# A nanobody on the loops and strands of a head-tail adaptor protein

The surface this nanobody covers on its target, a bacterial head-tail adaptor protein, is assembled from distant parts of the chain. An N-terminal loop mixes phenylalanines with polar residues, neighboring strands present leucines with arginines close by, and a further loop carries a leucine and a pair of prolines. All structures and binding effects described here come from computation, and none has been measured.

Target sequence: MKAKFEEFNDGIADVCNVNGEDRLERVKTGLRFGNENVGITRHYAAQAADTRVDRVIHILRQQDIKPHQVVVIEGEQYDIDKADHIKDTLPPITKLSLIKFEKHKERDFA

Starting nanobody: QVQLQESGGGLVQAGGSLRLSCAASGNISGLFVMGWYRQAPGKEREFVAAILRSGETAYADSVKGRFTISRDNAKNTVYLQMNSLKPEDTAVYYCASGKNGYWGQGTQVTVSS

Predicted starting complex, target first:
């Protein structure tokens, strides 16, 4: 079996919902993540005309993470463009394709 | 080099419980992910549970609610508490570390009906 081994050493992310008052509510905190190769992602996105993704990270598999949730890393807010749940890694992971919000478009926390 | 040693396997009746242990030794700095996989005869090795050093856990759907993974970072040991065991849980259980692809030798769990 050729399983891809994953590490989660590149930082800590929080996942937030946007509530009915357009404010962030943290629903998952302290999730360790690893960075994905941006070069490979940029190449695929360019071929698929998806050039807006700013970074791709992986976390331990979280099947309940959905597009439209917001990821916070080191105070920066990111929209989740895509959540891919991958079973054939060790351990299973969720890849998050992230688009950074501009500072003036960021939401306040609830 | 990292060595992983499983223990706690055995024969148990359906509905029973077992607790597996996996002790890690050697150059264990940087071990962030540890987990359990299992393989029954004639089947593919499948994921059972994983735990990060931070305490984050993940489970296969087939074991959720019945199995609990935990770790003692001071002892570098990961445990799998298996409750409400079913004959379908019969397999060789392997401890694994995500860094550098280390695997234990496996421990047999047999659940009789």
């Amino acid at each position: 079996m050729k399983a891809k081994f994953e590490e989660f050493n590149d930082g800590i992310a929080d996942v937030c919902n946007v509530n009915g008052e357009d404010r962030l509510e943290r629903v998952k905190t302290g999730l360790r993540f690893g960075n994905e190769n941006v070069g490979i992602t940029r190449h695929y996105a360019a071929q698929a005309a998806d050039t807006r993704v700013d970074r791709v990270i992986h976390i331990l598999r979280q099947q309940d993470i959905k597009p439209h949730q917001v990821v916070v890393i080191e105070g920066e807010q990111y929209d989740i463009d895509k959540a891919d749940h991958i079973k054939d890694t060790l351990p299973p992971i969720t890849k998050l394709s992230l688009i950074k919000f501009e500072k003036h478009k960021e939401r306040d926390f609830a | 080099q990292v060595q992983l040693q499983e223990s706690g396997g055995g024969l148990v009746q359906a509905g029973g419980s077992l607790r597996l242990s996996c002790a890690a030794s050697g150059n264990i700095s940087g071990l962030f992910v540890m987990g359990w996989y299992r393989q029954a005869p004639g089947k593919e090795r499948e994921f059972v549970a994983a735990i990060l050093r931070s305490g984050e856990t993940a489970y296969a759907d087939s074991v959720k609610g019945r199995f609990t993974i935990s770790r003692d970072n001071a002892k570098n040991t990961v445990y799998l508490q298996m409750n409400s065991l079913k004959p379908e849980d019969t397999a060789v259980y392997y401890c694994a570390s995500g860094k550098n692809g280390y695997w234990g030798q496996g421990t047999q769990v047999t659940v009789s009906s």

Numbering runs sequentially along each chain, without an antibody numbering scheme. At the outset, the binder's Val33 and Leu52 rest on target Phe8, while its framework residues Tyr37, Phe47 and Trp103 cover the target's Leu90 and Pro92. Every change is made in the binder, and each variant is compared with the working design, the best found up to that point.

## CDR3 and the N-terminal loop

The first variant carries Ser97Gly in CDR3, and predicted affinity rises. Serine and glycine both merely graze target Phe5, but the binder's Val33 now packs against that ring. Removing the side chain may let the loop settle differently and bring its neighbors closer. Gly97 enters the working design.

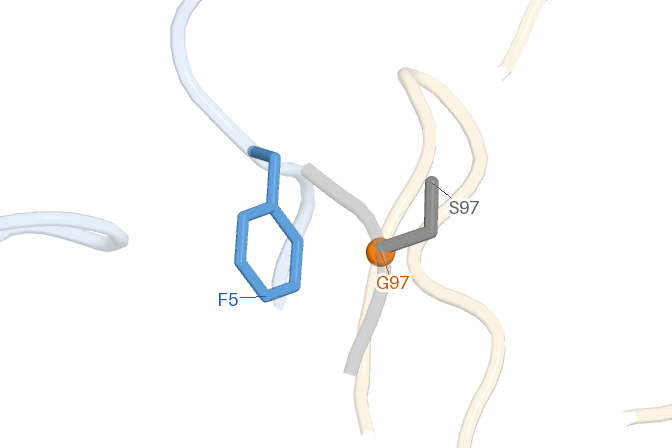
Ser97Gly beside target Phe5, with the old side chain gray, the new one orange and target residues blue, as in all the close-ups. Only one of the repeated predictions is pictured each time, with dashes for its possible hydrogen bonds; the text follows the consensus of the predictions, so the two can differ.

With Ala96Leu and Gly98Pro, also in CDR3, the variant ranks far lower. Ala96 normally packs on target Phe5 and Gly98 brushes it, whereas the variant has no reliable bound arrangement. Leucine adds bulk and proline restricts the backbone, and either could disturb the fit.

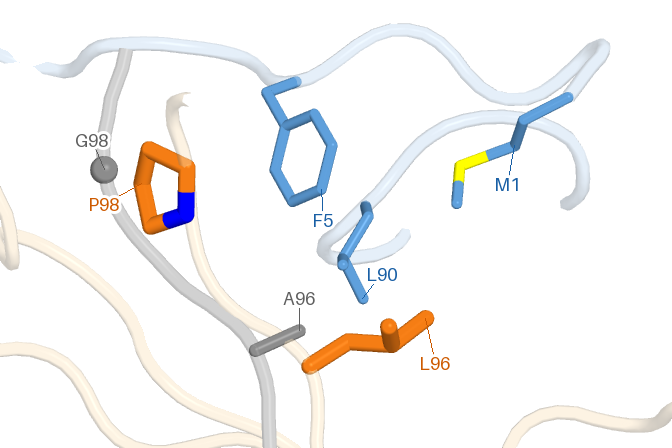
Ala96Leu and Gly98Pro with target Met1, Phe5 and Leu90.

## Around Phe8, Leu60 and Pro91

Combining Leu52Phe in CDR2 with Gly101Arg in CDR3 makes predicted affinity fall sharply. Leu52 lies against target Phe8 and Leu60, and Gly101 skims Ala3 and Phe5. After the changes, the complex cannot be modelled with confidence. Both replacements are larger, so crowding at either site is plausible.

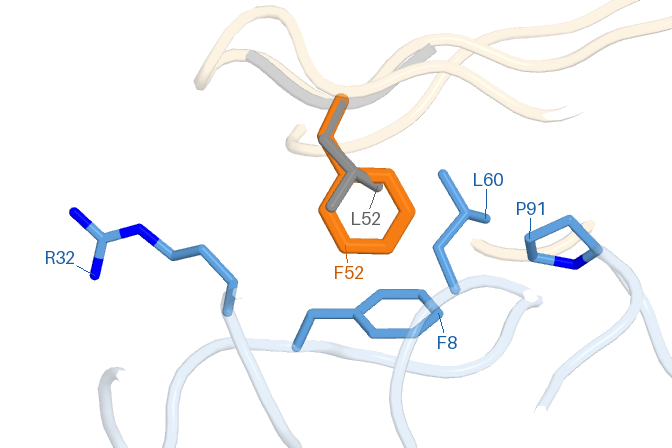
Leu52Phe, laid onto the earlier design's pose, with target Phe8, Arg32, Leu60 and Pro91.

Phe32Leu in CDR1, together with Ala50Gly and Thr57Ser in CDR2, is predicted to be severely damaging. The original residues pack on target Asn9, pack on Pro91, and lightly touch Leu60 and Gln62, respectively. Each change trims a side chain and may leave a gap, but with no dependable docking the cause cannot be located.

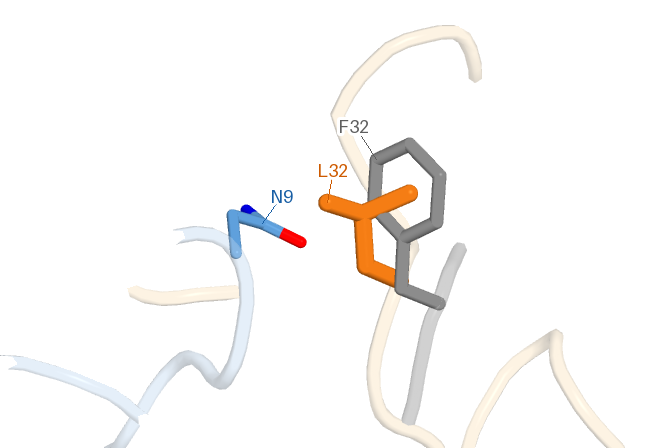
Phe32Leu next to target Asn9.

The next variant introduces Gly97Asp, Asn100Arg and Gly101Asp into CDR3, and the modelled interface deteriorates drastically. The glycines have only glancing contact with target Phe5, and Asn100 has no steady partner. The variant's placement is uncertain, perhaps because carboxylates are costly to shield from water beside an aromatic ring.

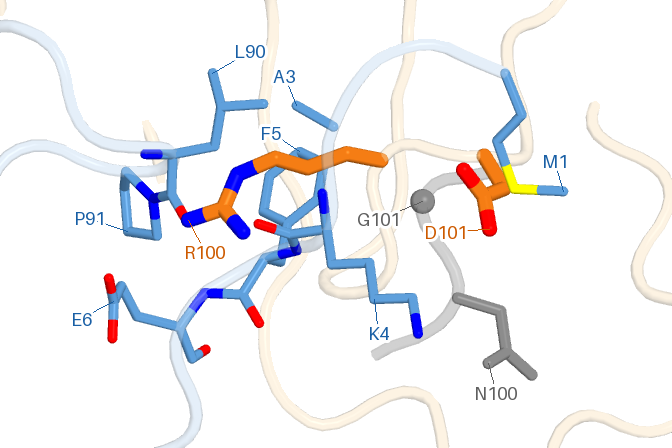
Asn100Arg and Gly101Asp, laid onto the earlier design's pose, near target residues including Ala3, Lys4, Phe5 and Glu6.

Ala50Leu with Gly101Asn ranks much lower. No trustworthy complex forms to replace the one in which Ala50 meets target Pro91 and Gly101 skirts the N-terminal loop. A methyl group may be all that fits against the proline, although the change at 101 could equally be responsible.

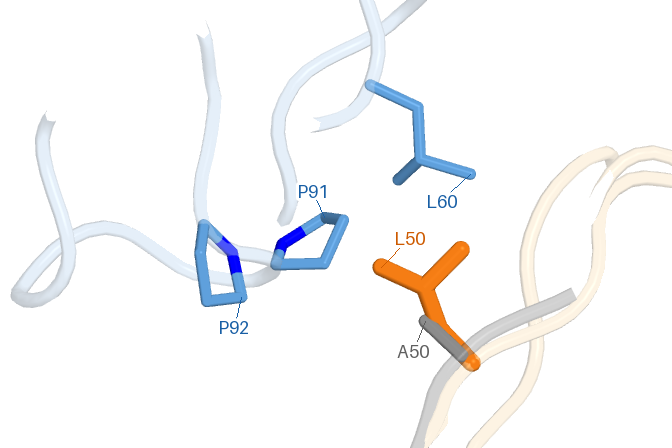
Ala50Leu, laid onto the earlier design's pose, with target Leu60, Pro91 and Pro92.

Predicted affinity decreases steeply for Leu52Val and Gly98Ala. The binding position becomes unclear, so the new contacts cannot be read. Valine is shorter than leucine and may fail to span target Phe8 and Leu60, while even alanine limits the backbone shapes open to position 98 beside Phe5.

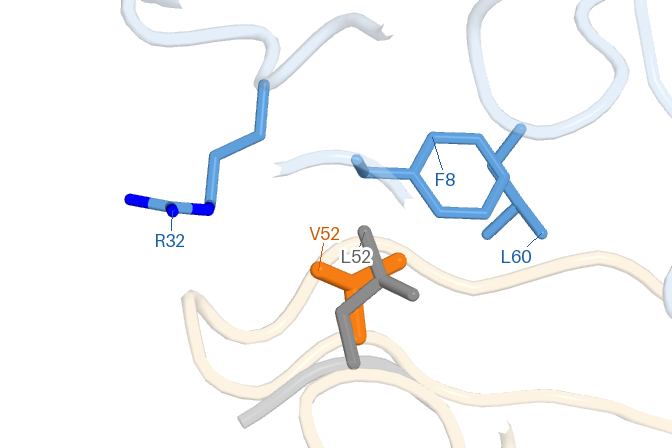
Leu52Val with target Phe8, Arg32 and Leu60.

When Ala50Trp is paired with Gly98Ile, the variant again ranks far lower. Large hydrophobic groups replace tiny residues facing target Pro91 and Phe5, and no convincing complex results. Matching a nonpolar surface helps only if there is room for the side chain.

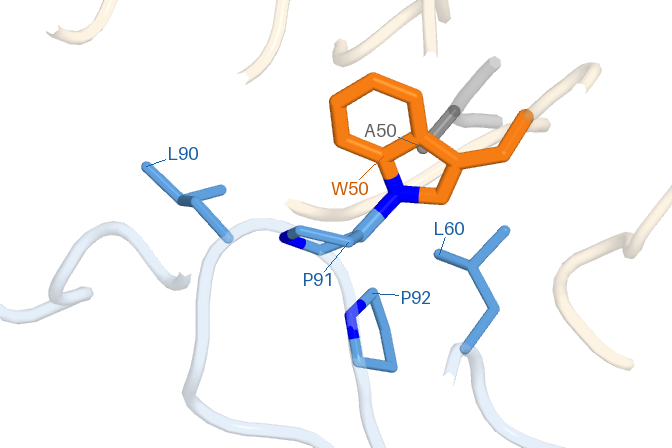
Ala50Trp with target Leu60, Leu90, Pro91 and Pro92.

## The rim along Glu7 and Asn9

Phe32Leu and Asn100Arg, each seen earlier in other company, now appear together, and predicted affinity falls. Leucine packs on target Asn9 as phenylalanine does, and position 100 still has no steady partner, so the contacts do not explain the loss. The complex does hold, suggesting that the companion changes contributed to the earlier collapses.

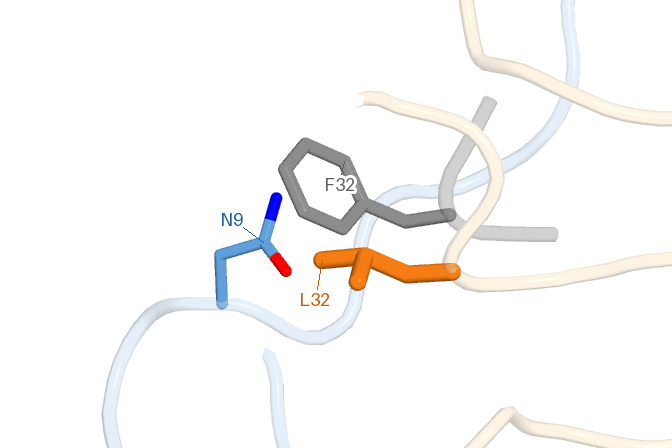
Phe32Leu alongside target Asn9.

With Phe32Arg and Val33Asp in CDR1 and Asn100Tyr in CDR3, the modelled interface deteriorates badly. The nanobody has no well-defined placement. Beyond altering the contact with target Asn9, this variant puts a charge where Val33 packs on Phe5 and Pro91, a likely mismatch, though not one tested alone.

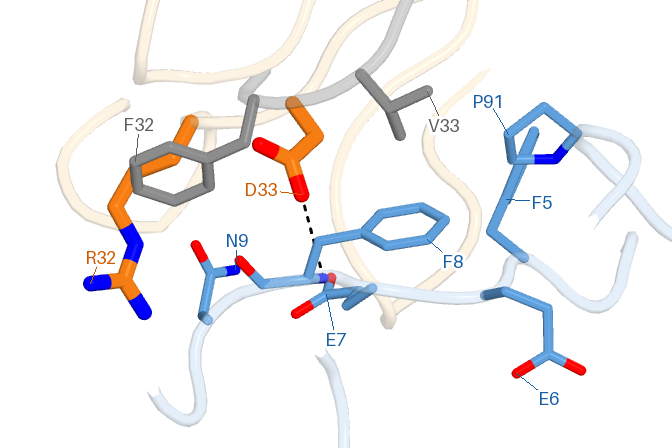
Val33Asp and Phe32Arg with target Phe5 through Asn9 and Pro91.

The CDR3 pair Ala96Met and Lys99Glu is predicted to be damaging. Position 96 gives up its packing on target Phe5 and only brushes Leu90 and Pro91. Position 99 moves from Glu7 to Phe5, and the binder's Tyr37 loses that ring. Methionine may be too long, and the charge reversal probably suits this acidic stretch poorly.

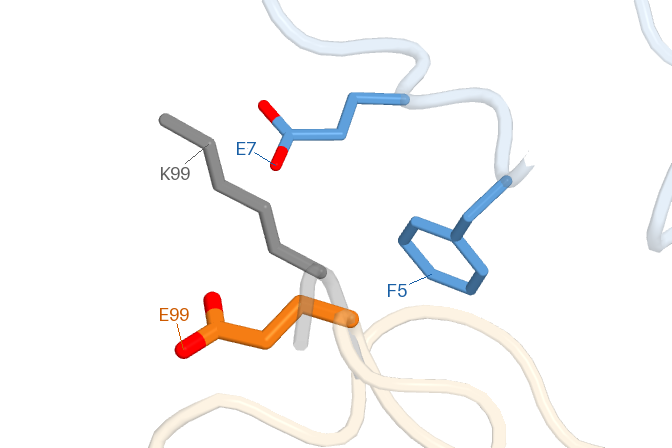
Lys99Glu with target Phe5 and Glu7.

## The edges at Arg32, Asn9 and Arg61

On its own, Glu56Ile in CDR2 ranks lower. Isoleucine keeps the packing on target Leu31 but cannot make glutamate's hydrogen bond to the backbone of Arg32. The surroundings shift too: binder residues 32, 50 and 57 gain contacts with Arg32, Leu60 and Gln62, while Ala50 leaves Pro91 and Leu52 leaves Phe8. The hydrogen bond may help hold CDR2 in register.

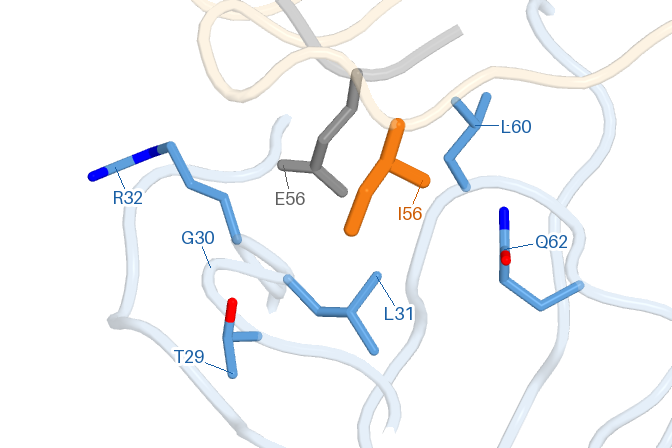
Glu56Ile with target residues including Leu31, Arg32, Leu60 and Gln62.

For Phe32Asn with Asn100Glu, predicted affinity increases. Where phenylalanine simply packs on target Asn9, asparagine forms a hydrogen bond, pairing one amide with another. Position 100 remains without steady contact. The new bond is the more visible explanation, but the changes are not separated, and both join the working design.

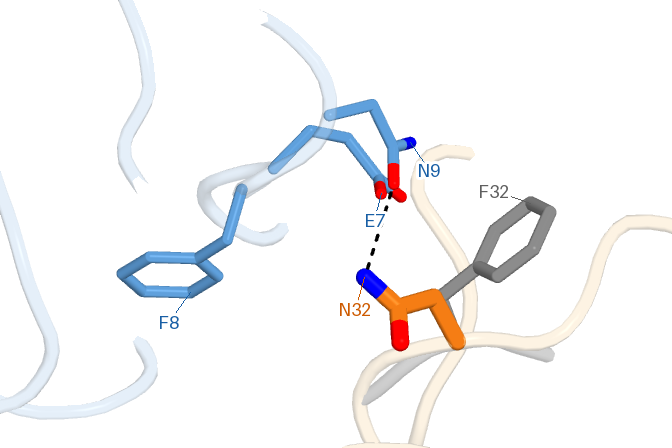
Phe32Asn with target Glu7, Phe8 and Asn9.

The single CDR2 change Ser54Asp lowers predicted affinity. Serine scarcely reaches target Arg32, whereas aspartate packs against it and forms a salt bridge. These contacts do not account for the decline. An exposed ion pair may simply fail to repay the cost of shedding water, and Ser54 stays for this round.

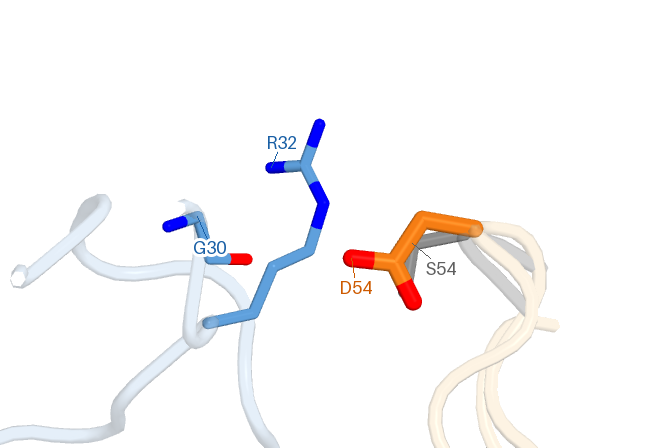
Ser54Asp with target Gly30 and Arg32.

Ile28Thr and Asn32Leu in CDR1, with the reversion Gly97Ser, rank far lower. Position 28 has no steady contact either way, and position 97 still grazes target Phe5, but leucine forfeits the hydrogen bond to Asn9. Binder Gly101 and Trp103 engage Ala3, while Lys99 loses a backbone hydrogen bond to Glu7 and Trp103 leaves Phe5. The result fits a preference for Asn32 and Gly97 without apportioning the loss.

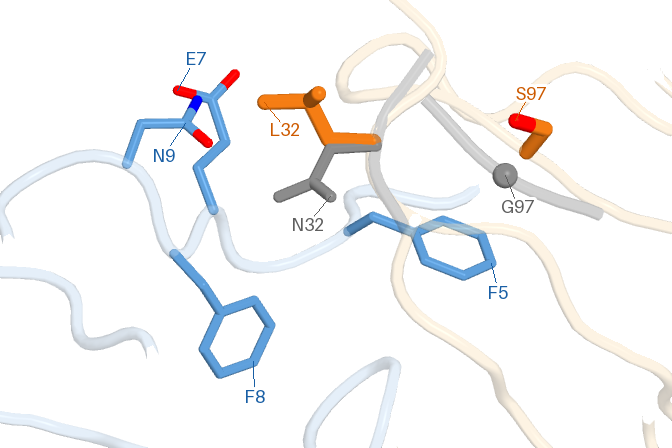
Asn32Leu and Gly97Ser with target Phe5, Glu7, Phe8 and Asn9.

Gly30Lys in CDR1 accompanies Ser54Asp and Ala58Asp in CDR2, and the modelled interface improves greatly. Position 30, previously without a steady partner, makes a backbone hydrogen bond to target Asn9. Asp54 pairs with Arg32, and Asp58 keeps alanine's packing on Leu60 while adding packing and a salt bridge with Arg61.

CDR1 also rearranges. Asn32 exchanges its bond to Asn9 for hydrogen bonds with Glu7 and the Phe8 backbone, Val33 bonds to Glu7 through its own backbone, and Val33 and Tyr37 release Phe5. Since Ser54Asp alone is unfavorable, the gain presumably depends on one or both of its companions. All three changes are carried forward.

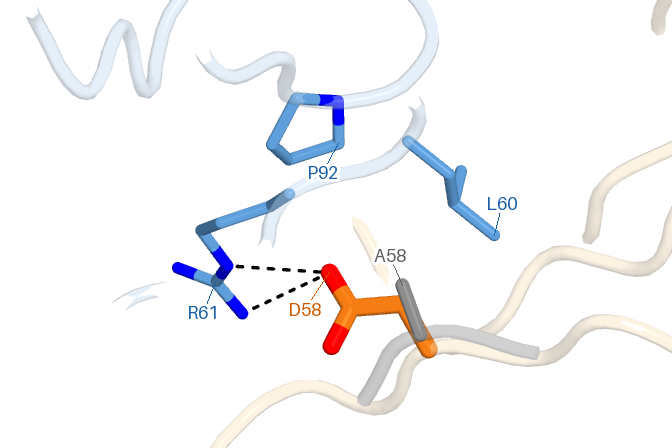
Ala58Asp with target Leu60, Arg61 and Pro92.

## The nonpolar center and its borders

Leu31Tyr and Val33Asn in CDR1, combined with Leu52Trp in CDR2, are predicted to be highly damaging. In the working design Leu31 brushes target Glu7, Val33 packs on Glu7, Phe8 and Pro91, and Leu52 on Phe8 and Arg32. The variant cannot be placed reliably. Added polarity at 33 and bulk at 52 could both upset the packing around Phe8.

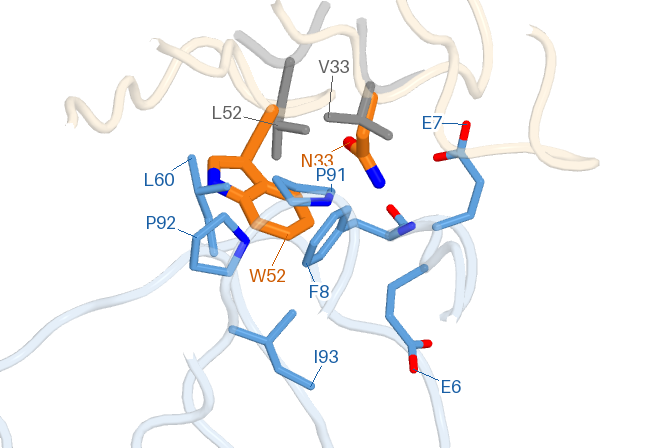
Leu52Trp and Val33Asn, laid onto the earlier design's pose, near target residues including Glu7, Phe8, Leu60 and Pro91.

Predicted affinity falls a long way with Glu56Asn in CDR2 and Gly101Phe in CDR3. The shorter asparagine loses the bond to the target's Arg32 backbone and only skims Gly30, Leu31 and Leu60. Phe101 does pack on Phe5, and Asn32 regains Asn9, but both Asn32 and Val33 lose their hydrogen bonds to Glu7. The new packing apparently cannot offset the disturbed polar network.

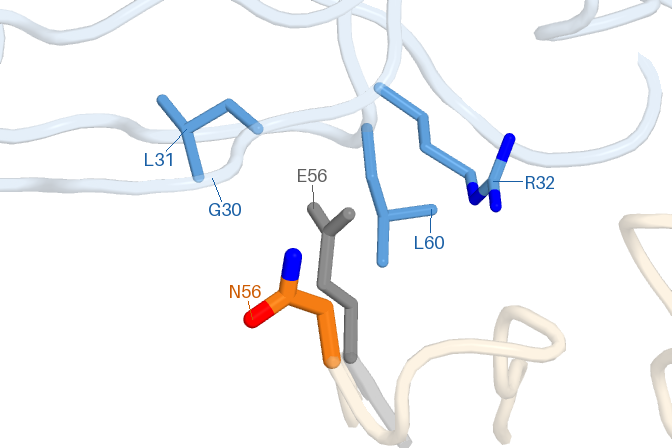
Glu56Asn with target Gly30, Leu31, Arg32 and Leu60.

Gly98Phe, made alone in CDR3, ranks far lower. Glycine lightly touches target Phe5 and Glu7, and with phenylalanine no credible complex remains. Every earlier variant that replaces Gly98 fares similarly, which suggests a need for glycine's small size or backbone freedom.

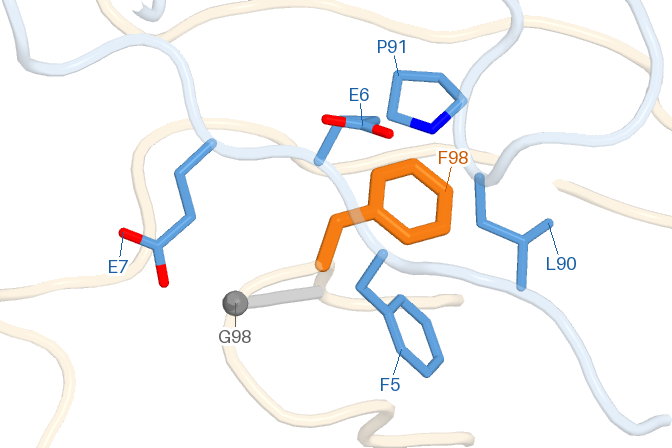
Gly98Phe with target Phe5, Glu6, Glu7, Leu90 and Pro91.

## What this surface wants

The best design carries Gly30Lys, Phe32Asn, Ser54Asp, Ala58Asp, Ser97Gly and Asn100Glu. It ranks far above the starting nanobody, and its interface is predicted with confidence.

Final nanobody: QVQLQESGGGLVQAGGSLRLSCAASGNISKLNVMGWYRQAPGKEREFVAAILRDGETDYADSVKGRFTISRDNAKNTVYLQMNSLKPEDTAVYYCAGGKEGYWGQGTQVTVSS

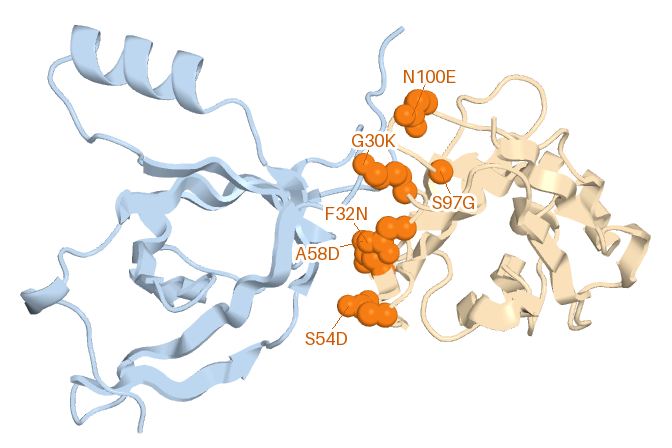
The whole final complex, with the target pale blue, the binder pale orange and side chains that differ from the start as orange spheres.

The predictions favor a closely fitted nonpolar center. The binder's Val33, Ala50 and Leu52 cover target Phe8 and Pro91, while Tyr37, Phe47, Ala96 and Trp103 cover Phe5 and the Leu90 to Pro92 loop. No variant altering 33, 50, 52 or 96 ranks higher, although each contains other changes too.

Around that center, the models favor polar partners. Lys30, Asn32 and the Val33 backbone hydrogen-bond along target Glu7 to Asn9. Lys99 forms a salt bridge with Glu6, despite the like charge of Lys4 nearby. In CDR2, a glutamate at 56 reaches the Arg32 backbone, and aspartates at 54 and 58 pair with Arg32 and Arg61, though Asp54 is favored only as part of a combination.

The predictions argue for keeping glycine at 97 and 98 and, less directly, at 101. They argue against added bulk in CDR3 beside target Phe5, polar replacements for Val33, resizing Ala50 or Leu52, and giving up the hydrogen bond from Glu56.